Minibinder design against a RatA family toxin

The binder covered a largely hydrophobic surface of a type II toxin-antitoxin system RatA family toxin from unclassified Anderseniella. This surface took in several strands, the helices beside them and nearby loops, with charged residues scattered among the nonpolar ones. The 85-residue binder met it with two helices.

Target sequence: MTVFHTTRRIAFAPEHLLAIVADVASYPAFLPLCTAARVWDEKDLGNDRRSFRASLDIEYPKLRLKETFVSDVVVDAKRLTIRATSNEGPVKHIDNRWLFSVARGGCDIDFHLDYQMSSRLLQMAMGSVFDIAVRKIMTAFEERAHVLEQDEV

Starting binder sequence: GRSEAKEERDEEAGEILEEVFEEGEEEFEAELRRRLRRRAGPRPSRRERRRQRRIIRRDMRELRRAMFFLLGALFPFFFRLDDLN

A model of the two together, with the target as the first chain:
């Protein structure tokens, strides 16, 4: 089992960020490589909780990659959490959790990702790949932010 | 406007994916080949070499699919929140 956890502070109210992240149907408009989203089977679970199923289609034609990510989502507006789980696709199990909490100047967002690969060798490899990916994403964002400040629009 | 921003994010994400795939696949393939050599010894038969190639192709495909899938699970956290800043 591999656990990834990271956090960011965003100058928005926690309830607002929760609503934004939970709006999976909007993802194709902004999420890279995402071409379609569907949400269905919405249920009110009481106690400010609701659930739904969602699918996201992601594609990268240059490498002939196409996957559909189907998950069961529970949104808890009282605890300010979102949990997405999936047992389908090339990864045996994904358990993704978002926690939104009040912080100085806005909201702290905690992101947790657990996953199980089909073999131990693949599990070990994905841990390394995941670390590489996060570093490259954060470096790219920092470089873009630096360029935008220099260009001031 | 908005579709142009999405295209730029798609290109950025694609470049990141390719870099991650290159580094991750290189590391995994090296480890996989190392383990296959330990099991088979220094002079594998032609049949064993074919078996090794099949295993490598299968496992590399599985790794790439898993990388794409799991990185897709990361993207909402990084790209949506970055869009808000």
């Amino acid at each position: 089992m591999t656990v990834f956890h990271t956090t960011r502070r965003i100058a928005f109210a926690p309830e607002h960020l929760l609503a934004i992240v939970a709006d999976v149907a909007s993802y194709p408009a902004f999420l890279p490589l995402c071409t379609a989203a569907r949400v269905w089977d919405e249920k009110d679970l009481g106690n400010d909780r609701r659930s739904f199923r969602a699918s996201l289609d992601i594609e990268y034609p240059k490498l002939r990659l196409k996957e559909t990510f189907v998950s069961d989502v529970v949104v808890d507006a009282k605890r300010l959490t979102i949990r997405a789980t999936s047992n389908e696709g090339p990864v045996k199990h994904i358990d993704n959790r978002w926690l939104f909490s009040v912080a100085r100047g806005g909201c702290d967002i905690d992101f947790h990702l657990d996953y199980q690969m089909s073999s131990r060798l693949l599990q070990m490899a994905m841990g390394s790949v995941f670390d590489i990916a996060v570093r490259k994403i954060m470096t790219a964002f920092e470089e873009r932010a630096h360029v935008l400040e220099q260009d001031e629009v | 406007g908005r579709s142009e921003a999405k295209e730029e994010r798609d290109e950025e994400a694609g470049e990141i994916l390719e870099e991650v795939f290159e580094e991750g696949e290189e590391e995994f393939e090296a480890e996989l080949r190392r383990r296959l050599r330990r099991r088979a010894g220094p002079r594998p038969s032609r049949r064993e070499r074919r078996r090794q190639r099949r295993i490598i192709r299968r496992d590399m495909r599985e790794l790439r699919r898993a990388m794409f899938f799991l990185l897709g699970a990361l993207f909402p956290f990084f790209f949506r929140l970055d869009d808000l800043n």

Every structure and outcome here was predicted by computer, not measured. Each trial changed the working design, the best one so far, and was compared with it.

Trial 1, F21->W/A66->Y/N85->S, was strongly disfavored by the calculation. In the first helix, F21 had rested on the target's L63 and L65, but tryptophan found no stable partner. In the second, Y66 added a hydrogen bond to the backbone of target P90, while its neighbors R64 and R65 lost packing. The larger rings may have fitted poorly. S85, at the chain's end, only grazed the target.

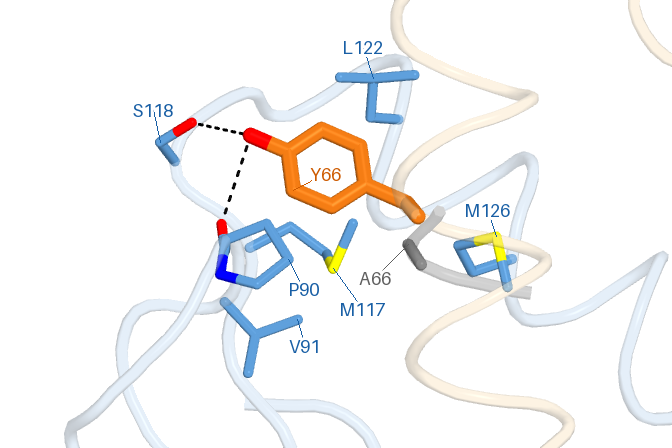
A66->Y, with the old side chain in gray, the new one in orange and target residues including P90, V91, M117 and M126 in blue. Dashes in these pictures mark polar contacts in a single prediction; some don't hold up in repeat predictions, and the text doesn't count them.

Trial 2 made the changes E23->R/M67->A, and the calculation was indifferent. R23 still lay against target I132 but lacked the glutamate's salt bridge to K136. A67 kept target M126 and let go of V129, which binder V20 picked up. Neither lost contact seemed essential.

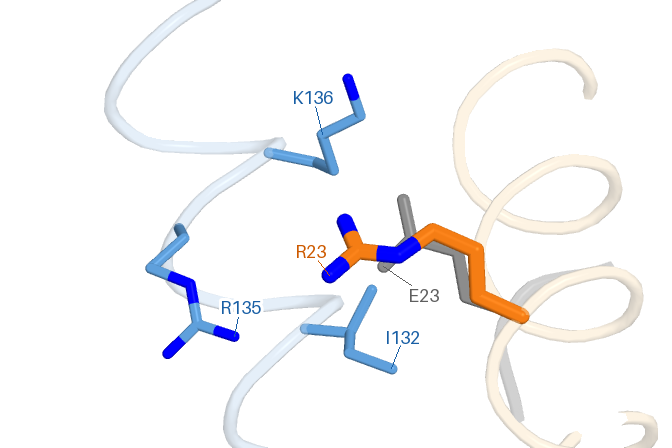
E23->R beside target I132, R135 and K136.

With E23->I/F77->Y/L84->W, trial 3 came out about level. Isoleucine likewise kept target I132 without the salt bridge. Y77 occupied much the same site on the target's strands, by W98, I109 and F111, and hydrogen-bonded to the backbone of R8. W84 held target I20 but not F12. The starting sequence remained the working design.

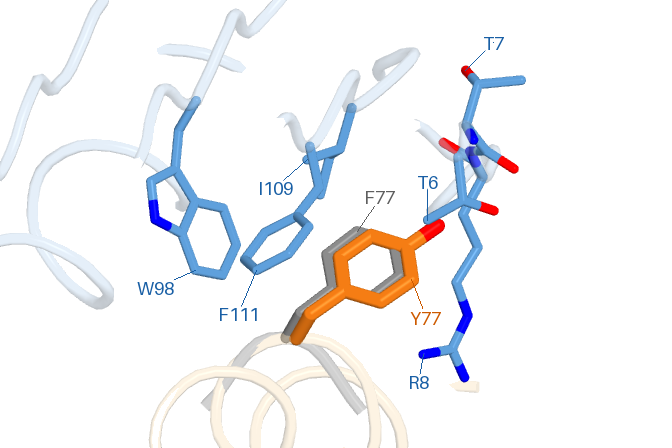
F77->Y among target T6, R8, W98, I109 and F111.

The calculation favored trial 4, F78->Y/F79->Y, which became the working design. In the second helix, Y78 stayed against the target's V134, I137, M138 and F141, though its backbone hydrogen bond to R8 was lost. Y79 added target F30 to P32 and F141. Tyrosine preserves an aromatic face while adding a polar tip, which may suit these sites, but neither change was tested alone.

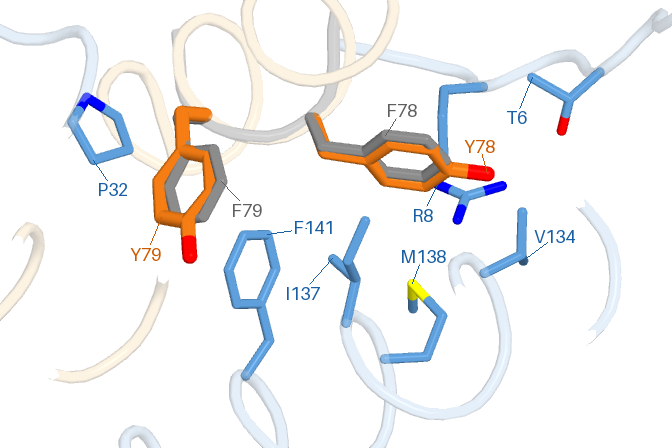
F78->Y/F79->Y with target P32, V134, I137, M138 and F141.

Trial 5, R35->Q/R64->S/F68->L, was heavily disfavored. The ring of F68 had spanned the target's I58, E59, Y60, L65, K66 and E67, whereas leucine reached only I58, L65 and E67. Serine at 64 was too short to do more than brush target L65, and Q35 stayed on L121. Thinner coverage of this patch was a plausible cause.

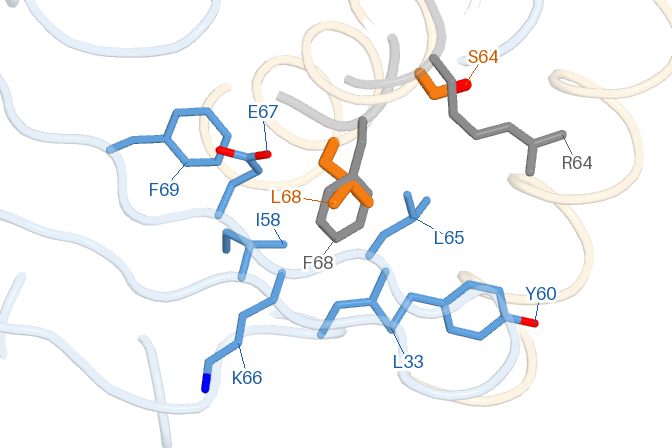
F68->L/R64->S near target I58, Y60, L65, K66 and E67.

In trial 6, E62->M/L71->Y/D83->I was disfavored by the calculation. Methionine kept the contact with target L122 but could not replace the glutamate's hydrogen bond to S118. Y71, like the leucine before it, had little contact, and I83 newly reached target F30. The lost hydrogen bond may have outweighed that gain.

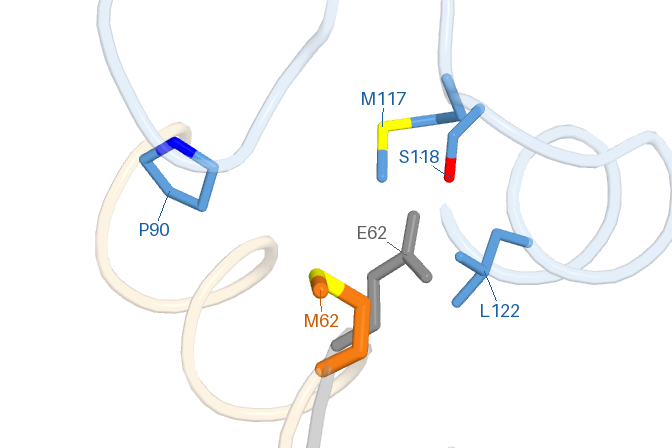
E62->M near target M117, S118 and L122.

G24->V/R35->E, in trial 7, made no appreciable difference. Valine gave the first helix a side chain to set against target V129, while E35 fell away from L121. Either both contacts mattered little or they offset each other.

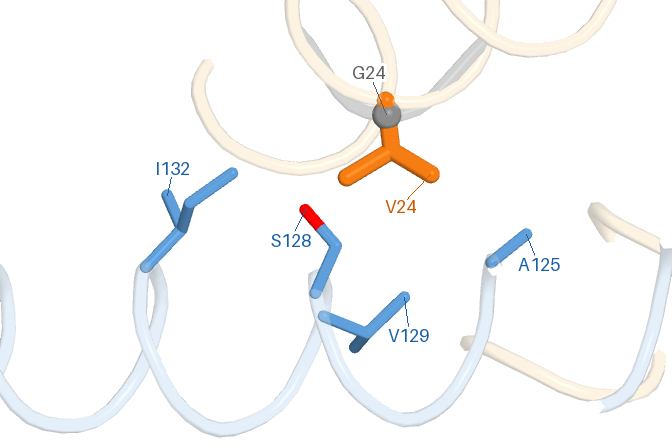
G24->V facing target A125, S128, V129 and I132.

Trial 8, R9->A/R80->I/L84->A, was neither favored nor disfavored. A9 settled on target P32, which arginine had only skimmed. I80 gave up target I20 and a hydrogen bond to S26, but kept F30 and added Y27, a reasonable setting for a nonpolar side chain. A84 largely withdrew from target F12 and I20, suggesting that a large residue was optional there.

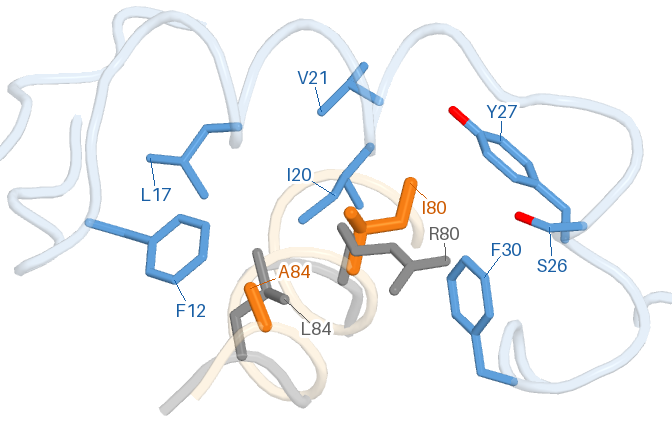
R80->I/L84->A with target F12, I20, S26, Y27 and F30.

The calculation strongly disfavored E18->A/E23->G/L32->I in trial 9. Alanine removed E18's packing and hydrogen bond with target Y60 and its salt bridge to K62. G23 left target I132 and K136, and I32 scarcely reached L121. The salt bridge from position 23 had already appeared dispensable, so suspicion fell on the other losses, or on glycine loosening the helix.

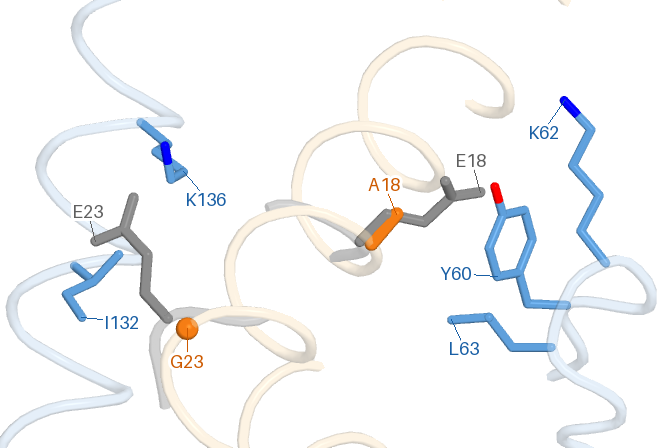
E18->A/E23->G with target Y60, K62, I132 and K136.

For trial 10, E27->Q/F69->V/R80->V, the outcome was essentially unchanged. Glutamine preserved the hydrogen bond to target S128 without a charge. Binder V69 retained the target's E67, F69, P90 and V91, losing only I94. V80 lay on target Y27 and F30, much as isoleucine had.

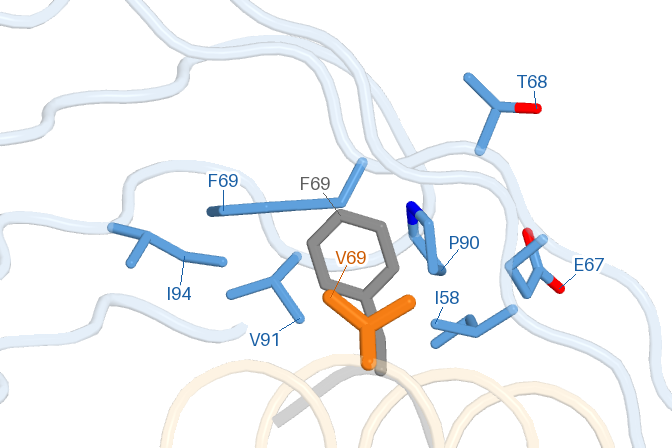
Binder F69->V against target E67, F69, P90, V91 and I94.

Trial 11 combined R65->K/Y79->Q/L81->F and was sharply disfavored. K65 maintained the salt bridge to target E67. Q79 still touched target P32 and F141 but lost F30, while F81 left R8 and reached L17, V21 and W98. Losing the ring at 79 or crowding the site at 81 could each have been responsible, and the added contacts did not bring a better result.

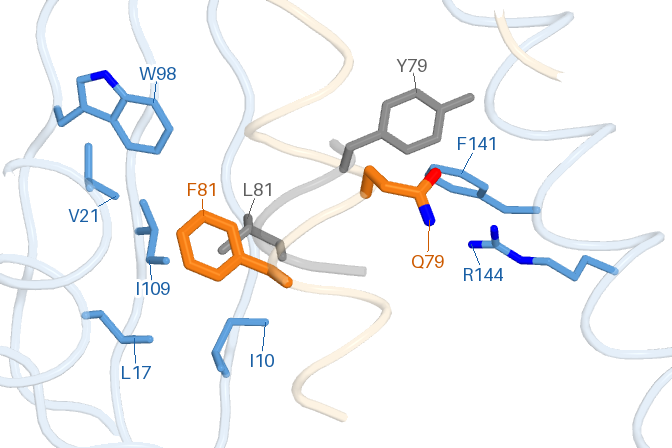
L81->F/Y79->Q with target I10, L17, V21, W98 and F141.

Trial 12, E19->K/R64->M, was also disfavored by a wide margin. K19 remained against target K136, replacing a salt bridge with a pairing of positive charges, and binder E12 lost its own salt bridge to R144. M64 packed on target L65 as arginine had. Repulsion was the simplest explanation, although R64 had been replaced in trial 5 too, so a role for it could not be excluded.

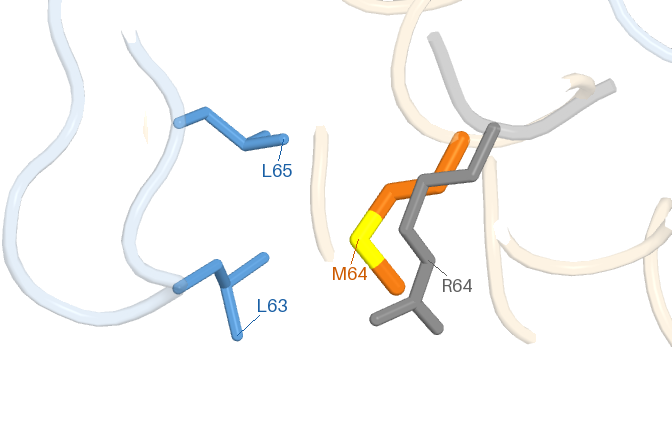
R64->M beside target L63 and L65.

The changes in trial 13, F68->M/L70->F, were disfavored. Like leucine earlier, M68 missed target E59, Y60 and K66. F70 exchanged target V91 and I94 for L113, and the neighboring binder F69 slipped off P90 and V91. The result again hinted that the flat ring at 68 was hard to replace, though position 70 may have contributed.

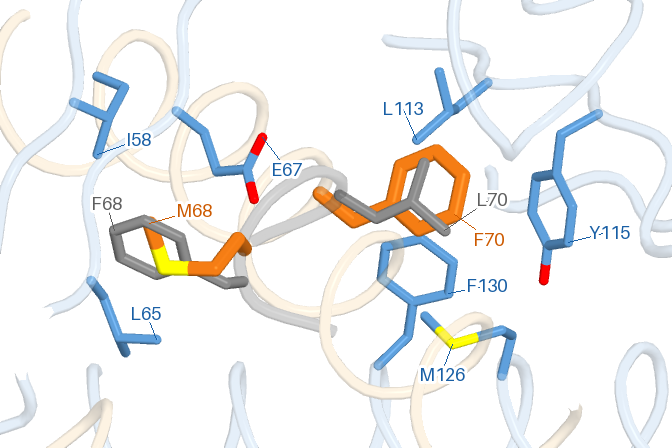
F68->M/L70->F with target I58, L65, E67, L113, Y115 and F130.

A73->L/P76->A/D83->Y, trial 14, was favored by the calculation and carried forward as the working design. Leucine extended to the target's F69 and L113, where alanine had hardly touched the strands. A76 kept target L31 but lost Y27, and removing a proline may have eased the helix. Y83 lay on target F30, whereas aspartate had had no lasting contact. Fuller hydrophobic packing probably helped, but the changes were not separated, and I83 had also reached F30 in a disfavored trial.

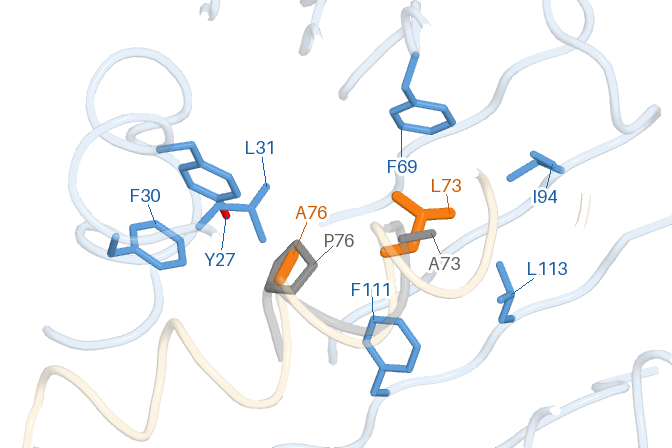
P76->A/A73->L among target Y27, L31, F69, F111 and L113.

Trial 15, E18->Q/L70->Y, left the calculation about where it had been. Q18 retained its packing and hydrogen bond with target Y60 but not the K62 salt bridge. Set beside the alanine of trial 9, this suggested that reaching Y60 mattered more than charge. Y70 traded target I94 for L113 and, unlike phenylalanine, kept V91.

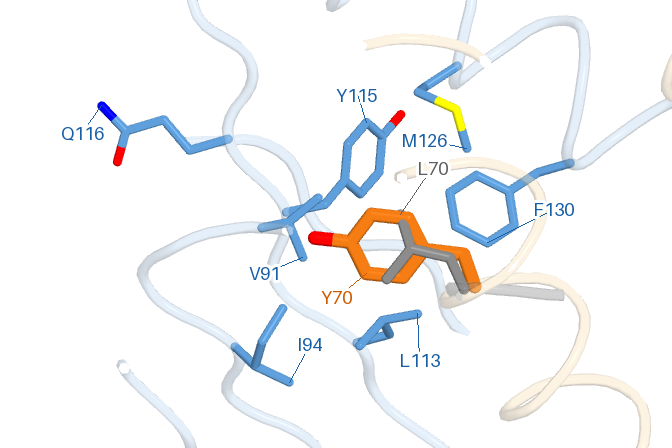
L70->Y near target V91, I94, L113, Y115, M126 and F130.

The calculation showed no clear preference in trial 16, R9->A/M67->G. Alanine removed a positive charge close to target R144, along with the packing against it. G67 nearly abandoned target M126 and V129, and binder V20 again took up V129. As in trial 2, the methionine seemed expendable.

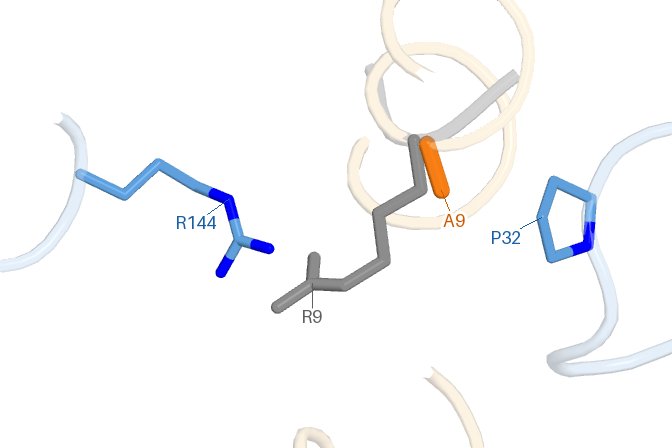
R9->A near target P32 and R144.

The best design overall was that of trial 14, carrying A73->L/P76->A/F78->Y/F79->Y/D83->Y. The calculation strongly favored it over the start, and its interface was predicted with confidence.

Final binder sequence: GRSEAKEERDEEAGEILEEVFEEGEEEFEAELRRRLRRRAGPRPSRRERRRQRRIIRRDMRELRRAMFFLLGLLFAFYYRLDYLN

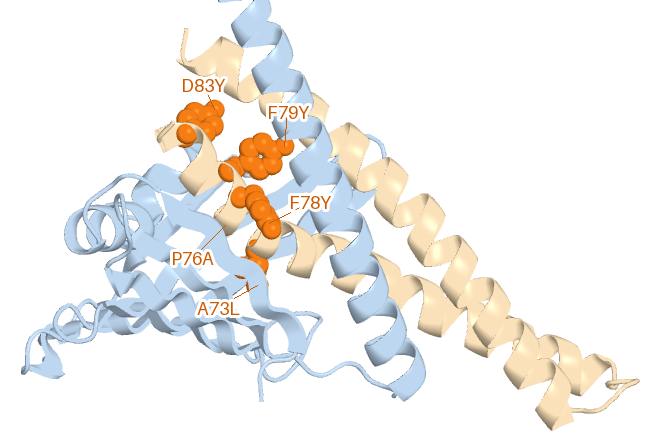
The whole final complex, with the target in pale blue, the binder in pale orange and side chains differing from the start as orange spheres.

The predictions favored a hydrophobic, ring-rich second helix, with the caveat that every trial combined changes. In the best design, binder F68 covered the target patch around I58 and L65, L73 reached target F69 and L113, and F77 and L81 lay on the strands near I109. Binder Y78 and Y79 shared target F141, and Y83 covered F30. Around this core, the predictions favored a hydrogen-bonding side chain at binder 18 for target Y60, an acid at 19 for K136 and, more tentatively, glutamate at 62 for S118. Binder positions 9, 67, 80 and 84 tolerated smaller residues.

The changes to avoid, as far as the predictions showed, were lysine at 19, loss of the ring at 68 and stripping contacts from 18, 23 and 32 together. Larger rings at 21 and 66, glutamine at 79, phenylalanine at 81 and replacements for R64 also appeared only in strongly disfavored designs.